The target is serine O-acetyltransferase from Alphaproteobacteria, an enzyme of cysteine biosynthesis; the sequence shown may be a single domain of it. The site considered here is a surface of loops and the C-terminal tail, mixing polar and hydrophobic side chains.

Target sequence: MQTLVRLQNVAHKLERNKITKLGARVIELIIRLVYGCYLPAGAKIDPTVHFHHNGLAVVVNKLSVIGPNCQIGPQVVLGGRSPIVGAPKLEADVVIHSGAKLIGPITLAQGCIVGANAVVISDVPAFSTAVGVPAKIIQKLT

The binder is an antibody Fv with a heavy chain (HC) and a light chain (LC).

Starting design: VH: QVQLQQSGGGSVKPGGSLKLSCSASGFDIEDFYISWVRQTPEKRLEWVASMLSEYSERYPDTVKGRFTISRDTVKNIVYLQMSSLRSEDTAMYYCVRIVDGLLYWGQGTTVTVSS VL: DVLLTQTPLSLPVSLGEQASISCRSSQSLLSKYGYVVFEWYLQKPGQSPKLLIYKVTNRASGVPDRFSGSGSGTDFTLKISRVEAEDLGIYYCFQIYLTKETFGGGTKLEIK

Here is the predicted structure of the unmutated complex.
Amino acid sequence: MQTLVRLQNVAHKLERNKITKLGARVIELIIRLVYGCYLPAGAKIDPTVHFHHNGLAVVVNKLSVIGPNCQIGPQVVLGGRSPIVGAPKLEADVVIHSGAKLIGPITLAQGCIVGANAVVISDVPAFSTAVGVPAKIIQKLT
Amino acid sequence: QVQLQQSGGGSVKPGGSLKLSCSASGFDIEDFYISWVRQTPEKRLEWVASMLSEYSERYPDTVKGRFTISRDTVKNIVYLQMSSLRSEDTAMYYCVRIVDGLLYWGQGTTVTVSS
Amino acid sequence: DVLLTQTPLSLPVSLGEQASISCRSSQSLLSKYGYVVFEWYLQKPGQSPKLLIYKVTNRASGVPDRFSGSGSGTDFTLKISRVEAEDLGIYYCFQIYLTKETFGGGTKLEIK
């Protein structure tokens, strides 16, 4: 388990109790200052997730869900889309390349890939690749 | 047009090694999930390797530690390095492109492991 | 890990008869982490497997409407309403769960 993910998971557990919630705020500050990223206690991040380059410049919305074995590049944003409530949900084995922006209550299905610097505002099907701004699914060539 | 052209098969004695190649055309291999699936003489289909991205590889326990998937994105080739081969590894080996959960198969290459 | 058990292993039929092939999963394929990847493939002699049905029920492009897929959870069925000579070969069910790929054992469809 990556140390950054362990810290965030501890904060996630502490968030559930009003007394321990202050501990979650302290851990969030440590993550921000030591790693240079924003991983709030509210986000659900599987212990097997890997943040490349220790999450440098990654920003995650508190409503985000990151499933097992996901790979997150630096400068990735998992953001909301005001006024719509919700944030991205990444299922298993999703790869998000450096600089990608995932915006809104979208679902990235298992095994999908998001290209570097892509801006994803719609769901991505399983084992599909999304690239560009706004992101498009690479056309099936059959 | 999209094609997966395979090569590198042949006969080898138990304990030997082979490296299979899968040359892709009409798409970039770095954009797609690629796997290797083998078909035994008994006509069973078995997954043996997959590559999620340049960051990770997946294997079933039956071949873990003996088989290695790799790729060369400049040449657009996916490889399967097979080591410590056993008679039960005798099969037709397919490289497979996965798109939206759907399998697109190469033509297959035969590997025979016998004394 | 998911195990797919196909029955029957051999299915002799007369042309024009209905054929039915079962695939049973060792655990529910209702997604815990994503949507269902469950498919049927046909392999004719000397060829690579070809897609027939995807997402349990959807026919692939060019697949005749005499083919239908059904099922949920652990039990899946492929039906051929009127078998034609071109339908002969080996049928496989297939799934992906947490990026692990699993095939059924195969069903050989052959003429009596």
């Amino acid at each position: 388990m990556q140390t950054l993910v362990r810290l965030q998971n501890v904060a996630h557990k502490l968030e559930r109790n009003k007394i321990t919630k202050l501990g979650a705020r302290v851990i969030e500050l440590i993550i921000r200052l030591v790693y240079g990223c924003y991983l709030p206690a509210g986000a659900k991040i599987d212990p097997t997730v890997h943040f490349h380059h220790n999450g440098l410049a990654v920003v995650v919305n508190k409503l985000s869900v990151i499933g097992p074995n996901c790979q997150i590049g630096p400068q990735v944003v998992l953001g909301g889309r005001s006024p719509i409530v919700g944030a991205p949900k990444l299922e298993a084995d999703v790869v998000i390349h450096s600089g990608a922006k995932l915006i809104g209550p979208i679902t990235l299905a298992q095994g999908c890939i998001v290209g570097a610097n892509a801006v994803v505002i719609s769901d991505v099907p399983a084992f599909s690749t999304a690239v560009g701004v706004p992101a498009k699914i690479i056309q099936k060539l059959t | 047009q999209v094609q997966l052209q395979q090569s590198g098969g042949g006969s080898v004695k138990p304990g030997g090694s082979l490296k299979l190649s899968c040359s892709a055309s009409g798409f970039d291999i770095e954009d797609f999930y690629i796997s290797w699936v083998r078909q035994t003489p008994e006509k069973r289909l078995e997954w043996v390797a997959s590559m999620l991205s340049e960051y990770s590889e997946r294997y079933p326990d039956t071949v873990k530690g003996r088989f290695t998937i790799s790729r060369d994105t400049v040449k657009n080739i996916v490889y399967l390095q097979m080591s410590s081969l056993r008679s039960e590894d005798t099969a037709m080996y397919y490289c497979v492109r996965i798109v939206d959960g759907l399998l697109y198969w190469g033509q297959g290459t035969t590997v025979t492991v016998s004394s | 890990d998911v195990l797919l058990t196909q029955t029957p292993l051999s299915l002799p039929v007369s042309l024009g008869e209905q054929a039915s092939i079962s695939c049973r999963s060792s655990q529910s394929l209702l997604s815990k982490y994503g949507y269902v990847v469950f498919e049927w493939y046909l392999q004719k002699p000397g060829q690579s497997p070809k897609l027939l049905i995807y997402k349990v029920t959807n026919r692939a492009s060019g697949v005749p409407d005499r083919f239908s897929g059904s099922g949920s959870g652990t039990d899946f069925t492929l039906k051929i309403s009127r078998v034609e000579a071109e339908d002969l070969g080996i049928y496989y069910c297939f799934q992906i769960y947490l990026t692990k790929e699993t095939f059924g054992g195969g069903t050989k469809l052959e003429i009596k």

All structures and effects on binding are presumably reasonable guesses from a prediction model, not measurements. Numbering runs sequentially along each chain, and residues not marked HC or LC belong to the target. Each trial is compared with the template, the best design so far.

Trial 1 replaces HC I with N at position 98, in CDR-H3. The model cannot place the starting design reliably, so the isoleucine has no known partner. The predicted verdict is a loss. The variant's placement is also uncertain, leaving no contacts to explain the result.

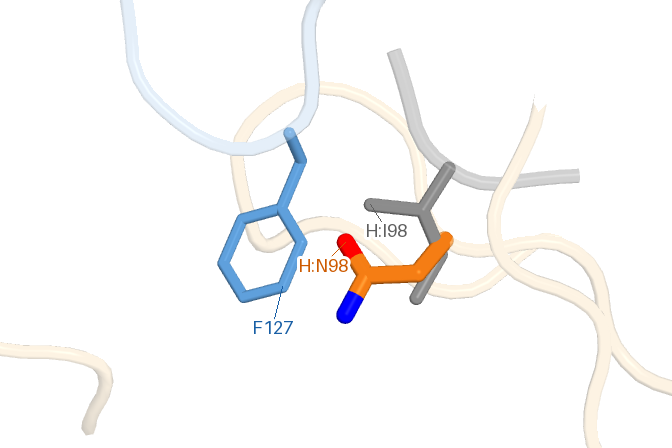
HC I to N at position 98 near F127, with the old side chain gray, the new one orange and the target blue. Throughout, dashed lines are the polar contacts of just the one model drawn; the description keeps to bonds found in a majority of the models.

Trial 2 replaces HC D with L at position 31, in CDR-H1, again with no known partner. Predicted affinity comes out about level. The binder remains unsettled, and the template stays.

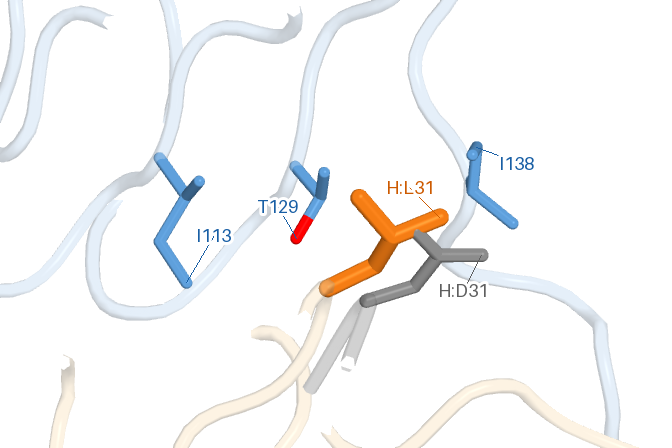
HC D to L at position 31, with I113, T129 and I138.

Trial 3 combines HC D to L at position 31, LC A to F at position 60 (CDR-L2) and LC T to L at position 99 (CDR-L3). None of the old residues has a reliable placement. Predicted affinity improves greatly, and this becomes the template.

A defined interface now appears. HC L31 makes a backbone hydrogen bond with T129, LC L99 lies against D93 and F127, and LC F60 has no consistent partner. The HC replacement did little alone, so the LC changes probably matter, perhaps by giving F127 a hydrophobic neighbour. Neither is tested separately.

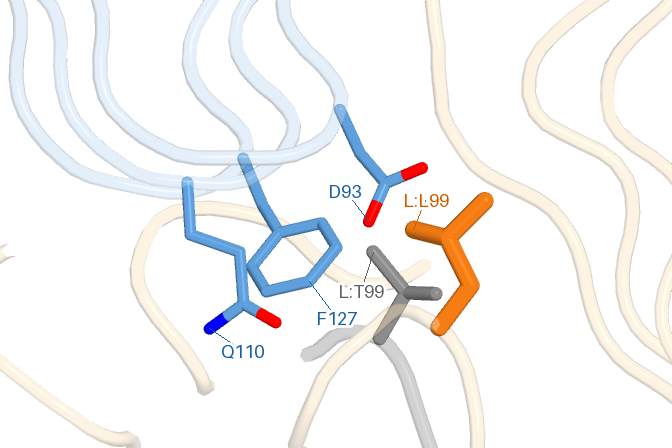
LC T to L at position 99, with D93, Q110 and F127.

Trial 4 changes CDR-H1: HC L to Y at position 31, F to E at 32 and Y to N at 33. The old residues meet T129, I138 and Q139, and F127, respectively. The combination appears to impair predicted binding severely.

HC Y31 keeps the hydrogen bond and adds H97 and G115, HC E32 forms a salt bridge with K140, and HC N33 stays against F127. However, position 32 leaves I138 and Q139, and LC L99 leaves F127. New contacts may not repay the lost hydrophobic cover.

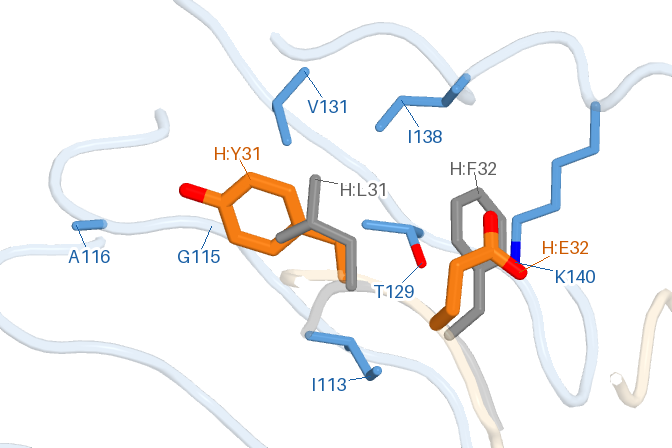
HC L to Y at position 31 and F to E at 32, with nearby residues including T129, I138 and K140.

Trial 5 makes HC S to V at position 53 (CDR-H2), HC D to M at 100 (CDR-H3) and LC L to N at 99. The serine grazes V95, the aspartate skims P125 through S128, and the leucine contacts D93 and F127. When these enter the template, predicted binding declines.

HC V53 meets H52, Q71 and V95, and HC M100 pairs backbones with F127. Yet LC N99 retains only D93, and HC Y33 also loses F127. Uncovering that ring is one plausible cost.

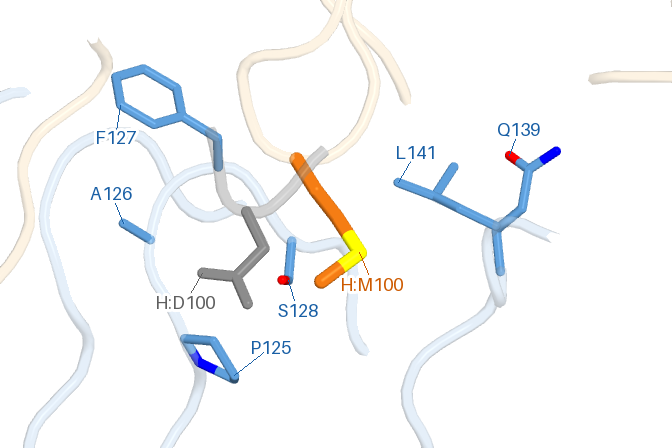
HC D to M at position 100, with P125 through S128, Q139 and L141.

Trial 6 makes HC F to H at position 32 and HC S to F at 53. The phenylalanine rests on I138 and Q139, and the serine just reaches V95. The variant's predicted binding falls far below the template's. It can no longer be placed reliably, perhaps from added polarity at 32, added bulk at 53, or both.

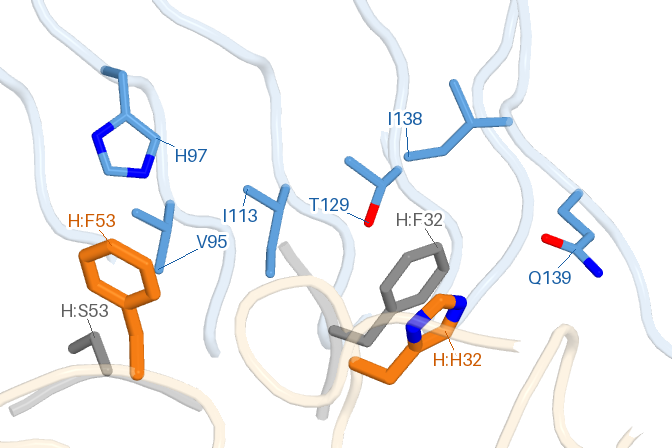
HC F to H at position 32 and S to F at 53, with nearby residues including V95, I138 and Q139.

Trial 7 replaces LC L with N at position 98, in CDR-L3, where the leucine makes a backbone hydrogen bond with Q110. The predicted verdict is a large loss. LC N98 only brushes Q110, and HC contacts with Q139 and L141 are lost, although HC V2 picks up L141. In this template, the change seems to disturb the wider fit.

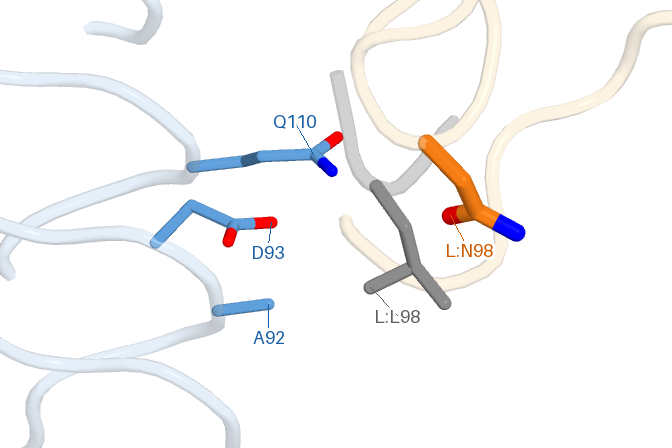
LC L to N at position 98, with A92, D93 and Q110.

Trial 8 replaces LC L with W at position 99, beside D93 and F127. Predicted affinity drops sharply, and the binder loses its defined placement. Tryptophan is probably too large for a space that leucine fits.

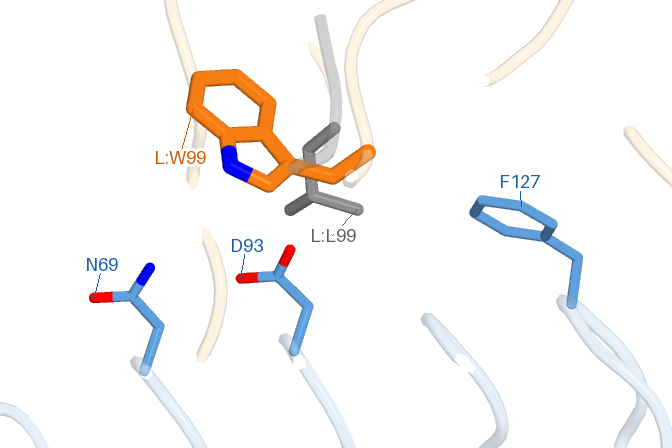
LC L to W at position 99, with N69, D93 and F127.

Trial 9 makes HC Y to L at position 33 and HC S to N at 56, in CDR-H2. The tyrosine contacts F127, while the serine only grazes Q71. The pair improves predicted affinity and is carried forward.

HC L33 keeps F127, and HC N56 hydrogen-bonds to D93 and the backbone of N69, though some contact with Q139 goes. The longer amide plausibly reaches partners that serine cannot, but the credit cannot be divided.

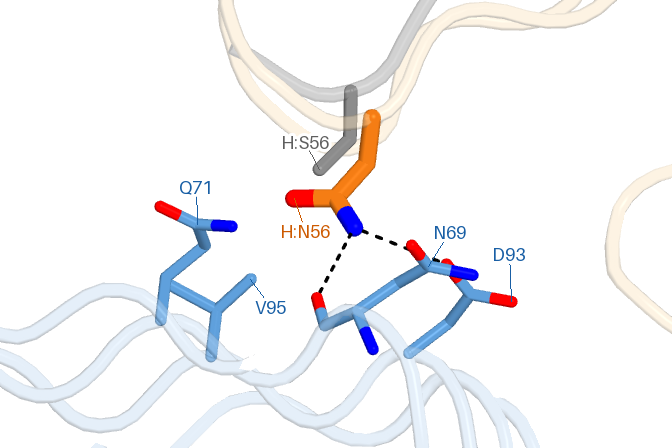
HC S to N at position 56, with N69, Q71, D93 and V95.

Trial 10 replaces HC F with M at position 32, against I138. This appears to leave predicted binding about the same, so the template stays. HC M32 still contacts I138, suggesting that hydrophobic character matters more here than an aromatic ring.

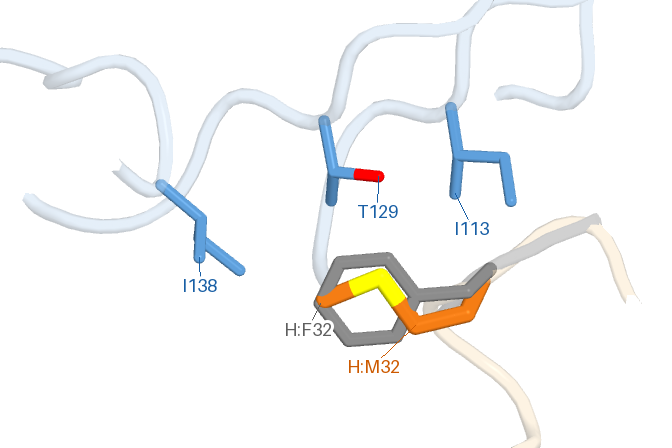
HC F to M at position 32, with I113, T129 and I138.

Trial 11 repeats HC F to M at position 32 and adds HC Y to L at 55, in CDR-H2. The old residues touch I138, and H52 and Q71, respectively. With both introduced, predicted binding declines.

HC M32 keeps I138, while HC L55 keeps Q71 but trades H52 for H50. Since methionine alone was neutral, position 55 is the likely cause. A flat, polar-tipped ring may suit these histidine and glutamine neighbours better than leucine does.

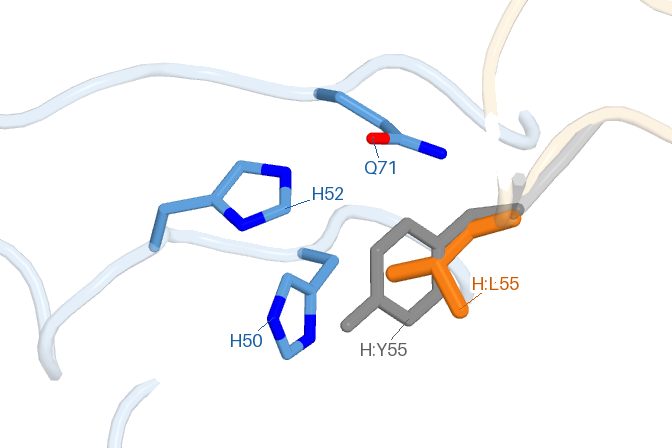
HC Y to L at position 55, with H50, H52 and Q71.

Trial 12 replaces HC V with N at position 99, in CDR-H3, where valine makes only glancing contact with F127 and I138. The variant outperforms the template in predicted binding and takes its place.

HC N99 hydrogen-bonds to the backbone of Q139. Nearby, HC R97 gains a bond to the backbone of T142, and HC D100 engages K140. The amide supplies a bond that valine's side chain cannot, probably helping align the loop with the target's tail.

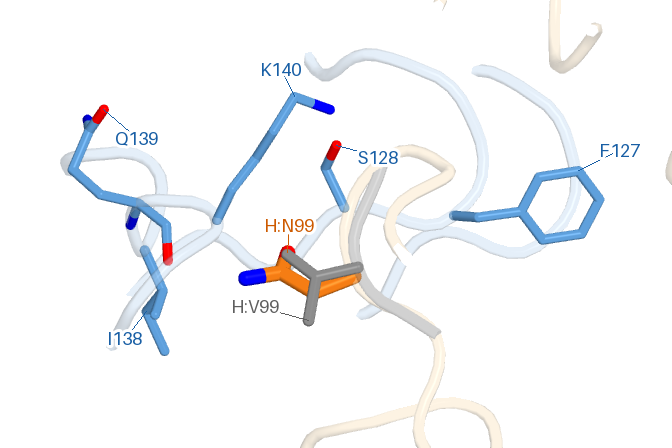
HC V to N at position 99, with F127, S128 and I138 through K140.

Trial 13 replaces HC G with N at position 101, a CDR-H3 residue without a regular target partner. The predicted verdict is a loss. HC N101 hardly reaches K140, and the hydrogen bonds from HC R97 and HC D100 to the tail disappear. Glycine may permit the loop shape those bonds require.

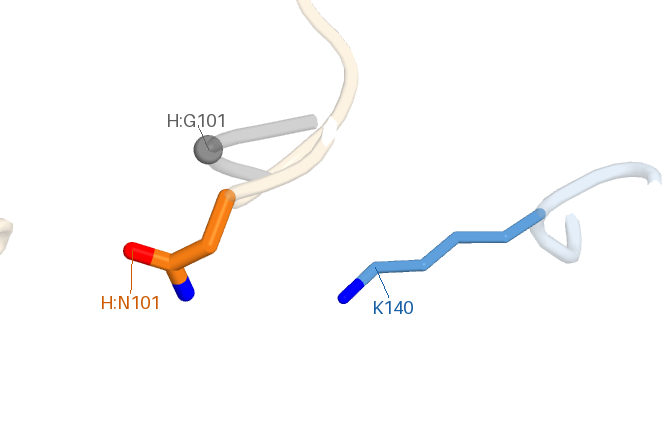
HC G to N at position 101, with K140.

Trial 14 makes LC S to L at position 31 (CDR-L1) and LC L to N at 98. The serine has no lasting target contact, and the leucine has its backbone bond with Q110. Predicted affinity is about level, and the template stays.

LC L31 finds no partner, and LC N98 keeps the bond it lost in trial 7. Preserving that bond may matter more than side-chain identity. Whether the newer template or LC L31 allows this is unresolved.

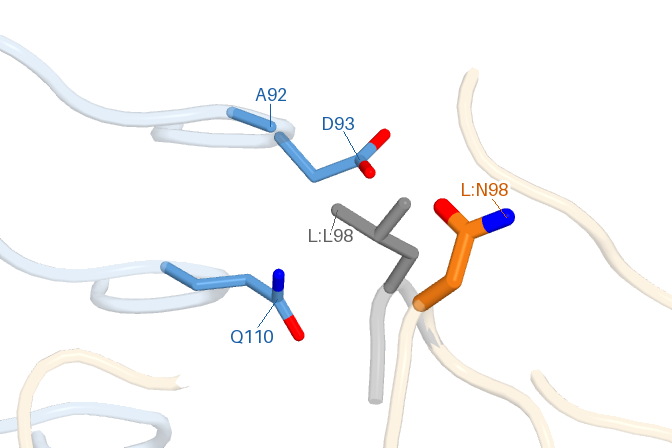
LC L to N at position 98, with A92, D93 and Q110.

Trial 15 makes HC L to F at position 33, HC N to T at 99 and LC I to Y at 96 (CDR-L3). The leucine and isoleucine contact F127, and the asparagine bonds to Q139. The combination weakens predicted affinity.

The binder shifts. LC Y96 stays on F127, but HC F33 moves to V95, G111 and I113, while HC L52 loses the latter two. HC T99 lacks the Q139 bond. Crowding and the missing bond could both contribute.

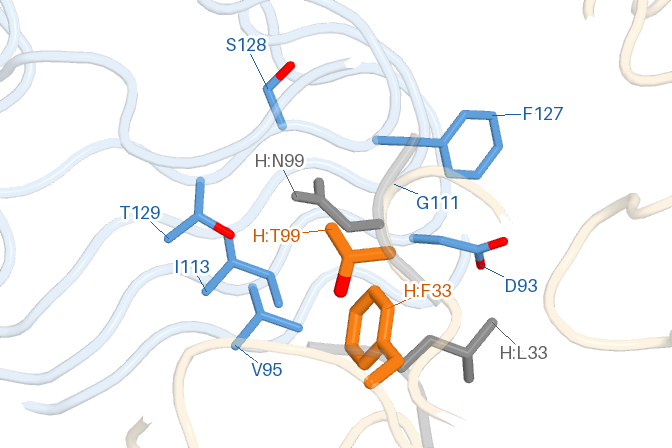
HC N to T at position 99 and L to F at 33, with the old binder overlaid on the new pose and residues including V95, I113 and F127.

Trial 16 replaces LC K with R at position 32, a CDR-L1 residue with no persistent target contact. It appears to have little effect on predicted binding and is not kept. Arginine preserves the charge and likewise finds no partner.

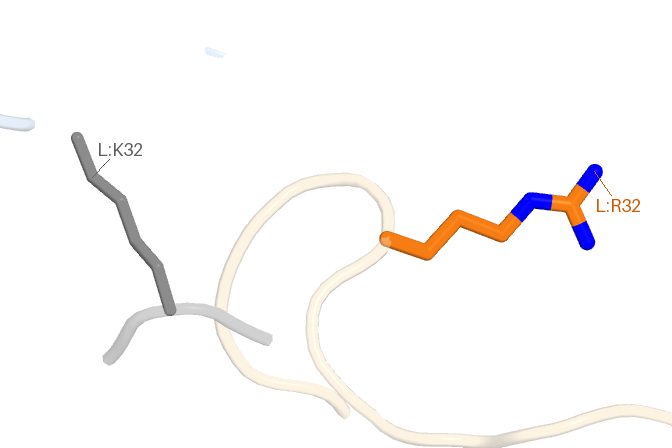
LC K to R at position 32, with the old binder overlaid on the new pose and no target residue close enough to draw.

The best design comes from trial 12, with a confidently modelled interface and far better predicted binding than the start. It carries HC L31, L33, N56 and N99, and LC F60 and L99.

Final design: VH: QVQLQQSGGGSVKPGGSLKLSCSASGFDIELFLISWVRQTPEKRLEWVASMLSEYNERYPDTVKGRFTISRDTVKNIVYLQMSSLRSEDTAMYYCVRINDGLLYWGQGTTVTVSS VL: DVLLTQTPLSLPVSLGEQASISCRSSQSLLSKYGYVVFEWYLQKPGQSPKLLIYKVTNRFSGVPDRFSGSGSGTDFTLKISRVEAEDLGIYYCFQIYLLKETFGGGTKLEIK

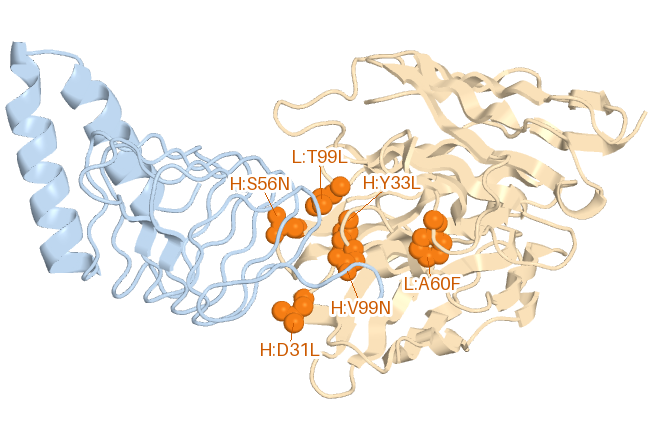
The final complex, with the target pale blue, the binder pale orange and the changed side chains as orange spheres.

The predictions favor a binder that surrounds F127 with medium-sized aliphatic side chains: HC L33 and LC V37, I96 and L99. Further hydrophobic contact comes from HC L52 on V95 and I113, phenylalanine or methionine at HC 32 on I138, and LC F60 on L141. HC Y55 suits H50, H52 and Q71, while HC L31 and LC L98 hold backbone bonds with T129 and Q110.

Polar side chains are favored where they have specific partners. HC N56 meets N69 and D93, and HC R58 forms a salt bridge with D93. Along the tail, HC N99 and R97 bond to the target's backbone, and HC D100 pairs with K140.

The predictions argue against tryptophan at LC 99, leucine at HC 55, and asparagine at HC 98 or in place of HC G101. Less certainly, because they were tested only in combination, they also disfavor polar replacements at HC 32 and LC 99 and added bulk around F127.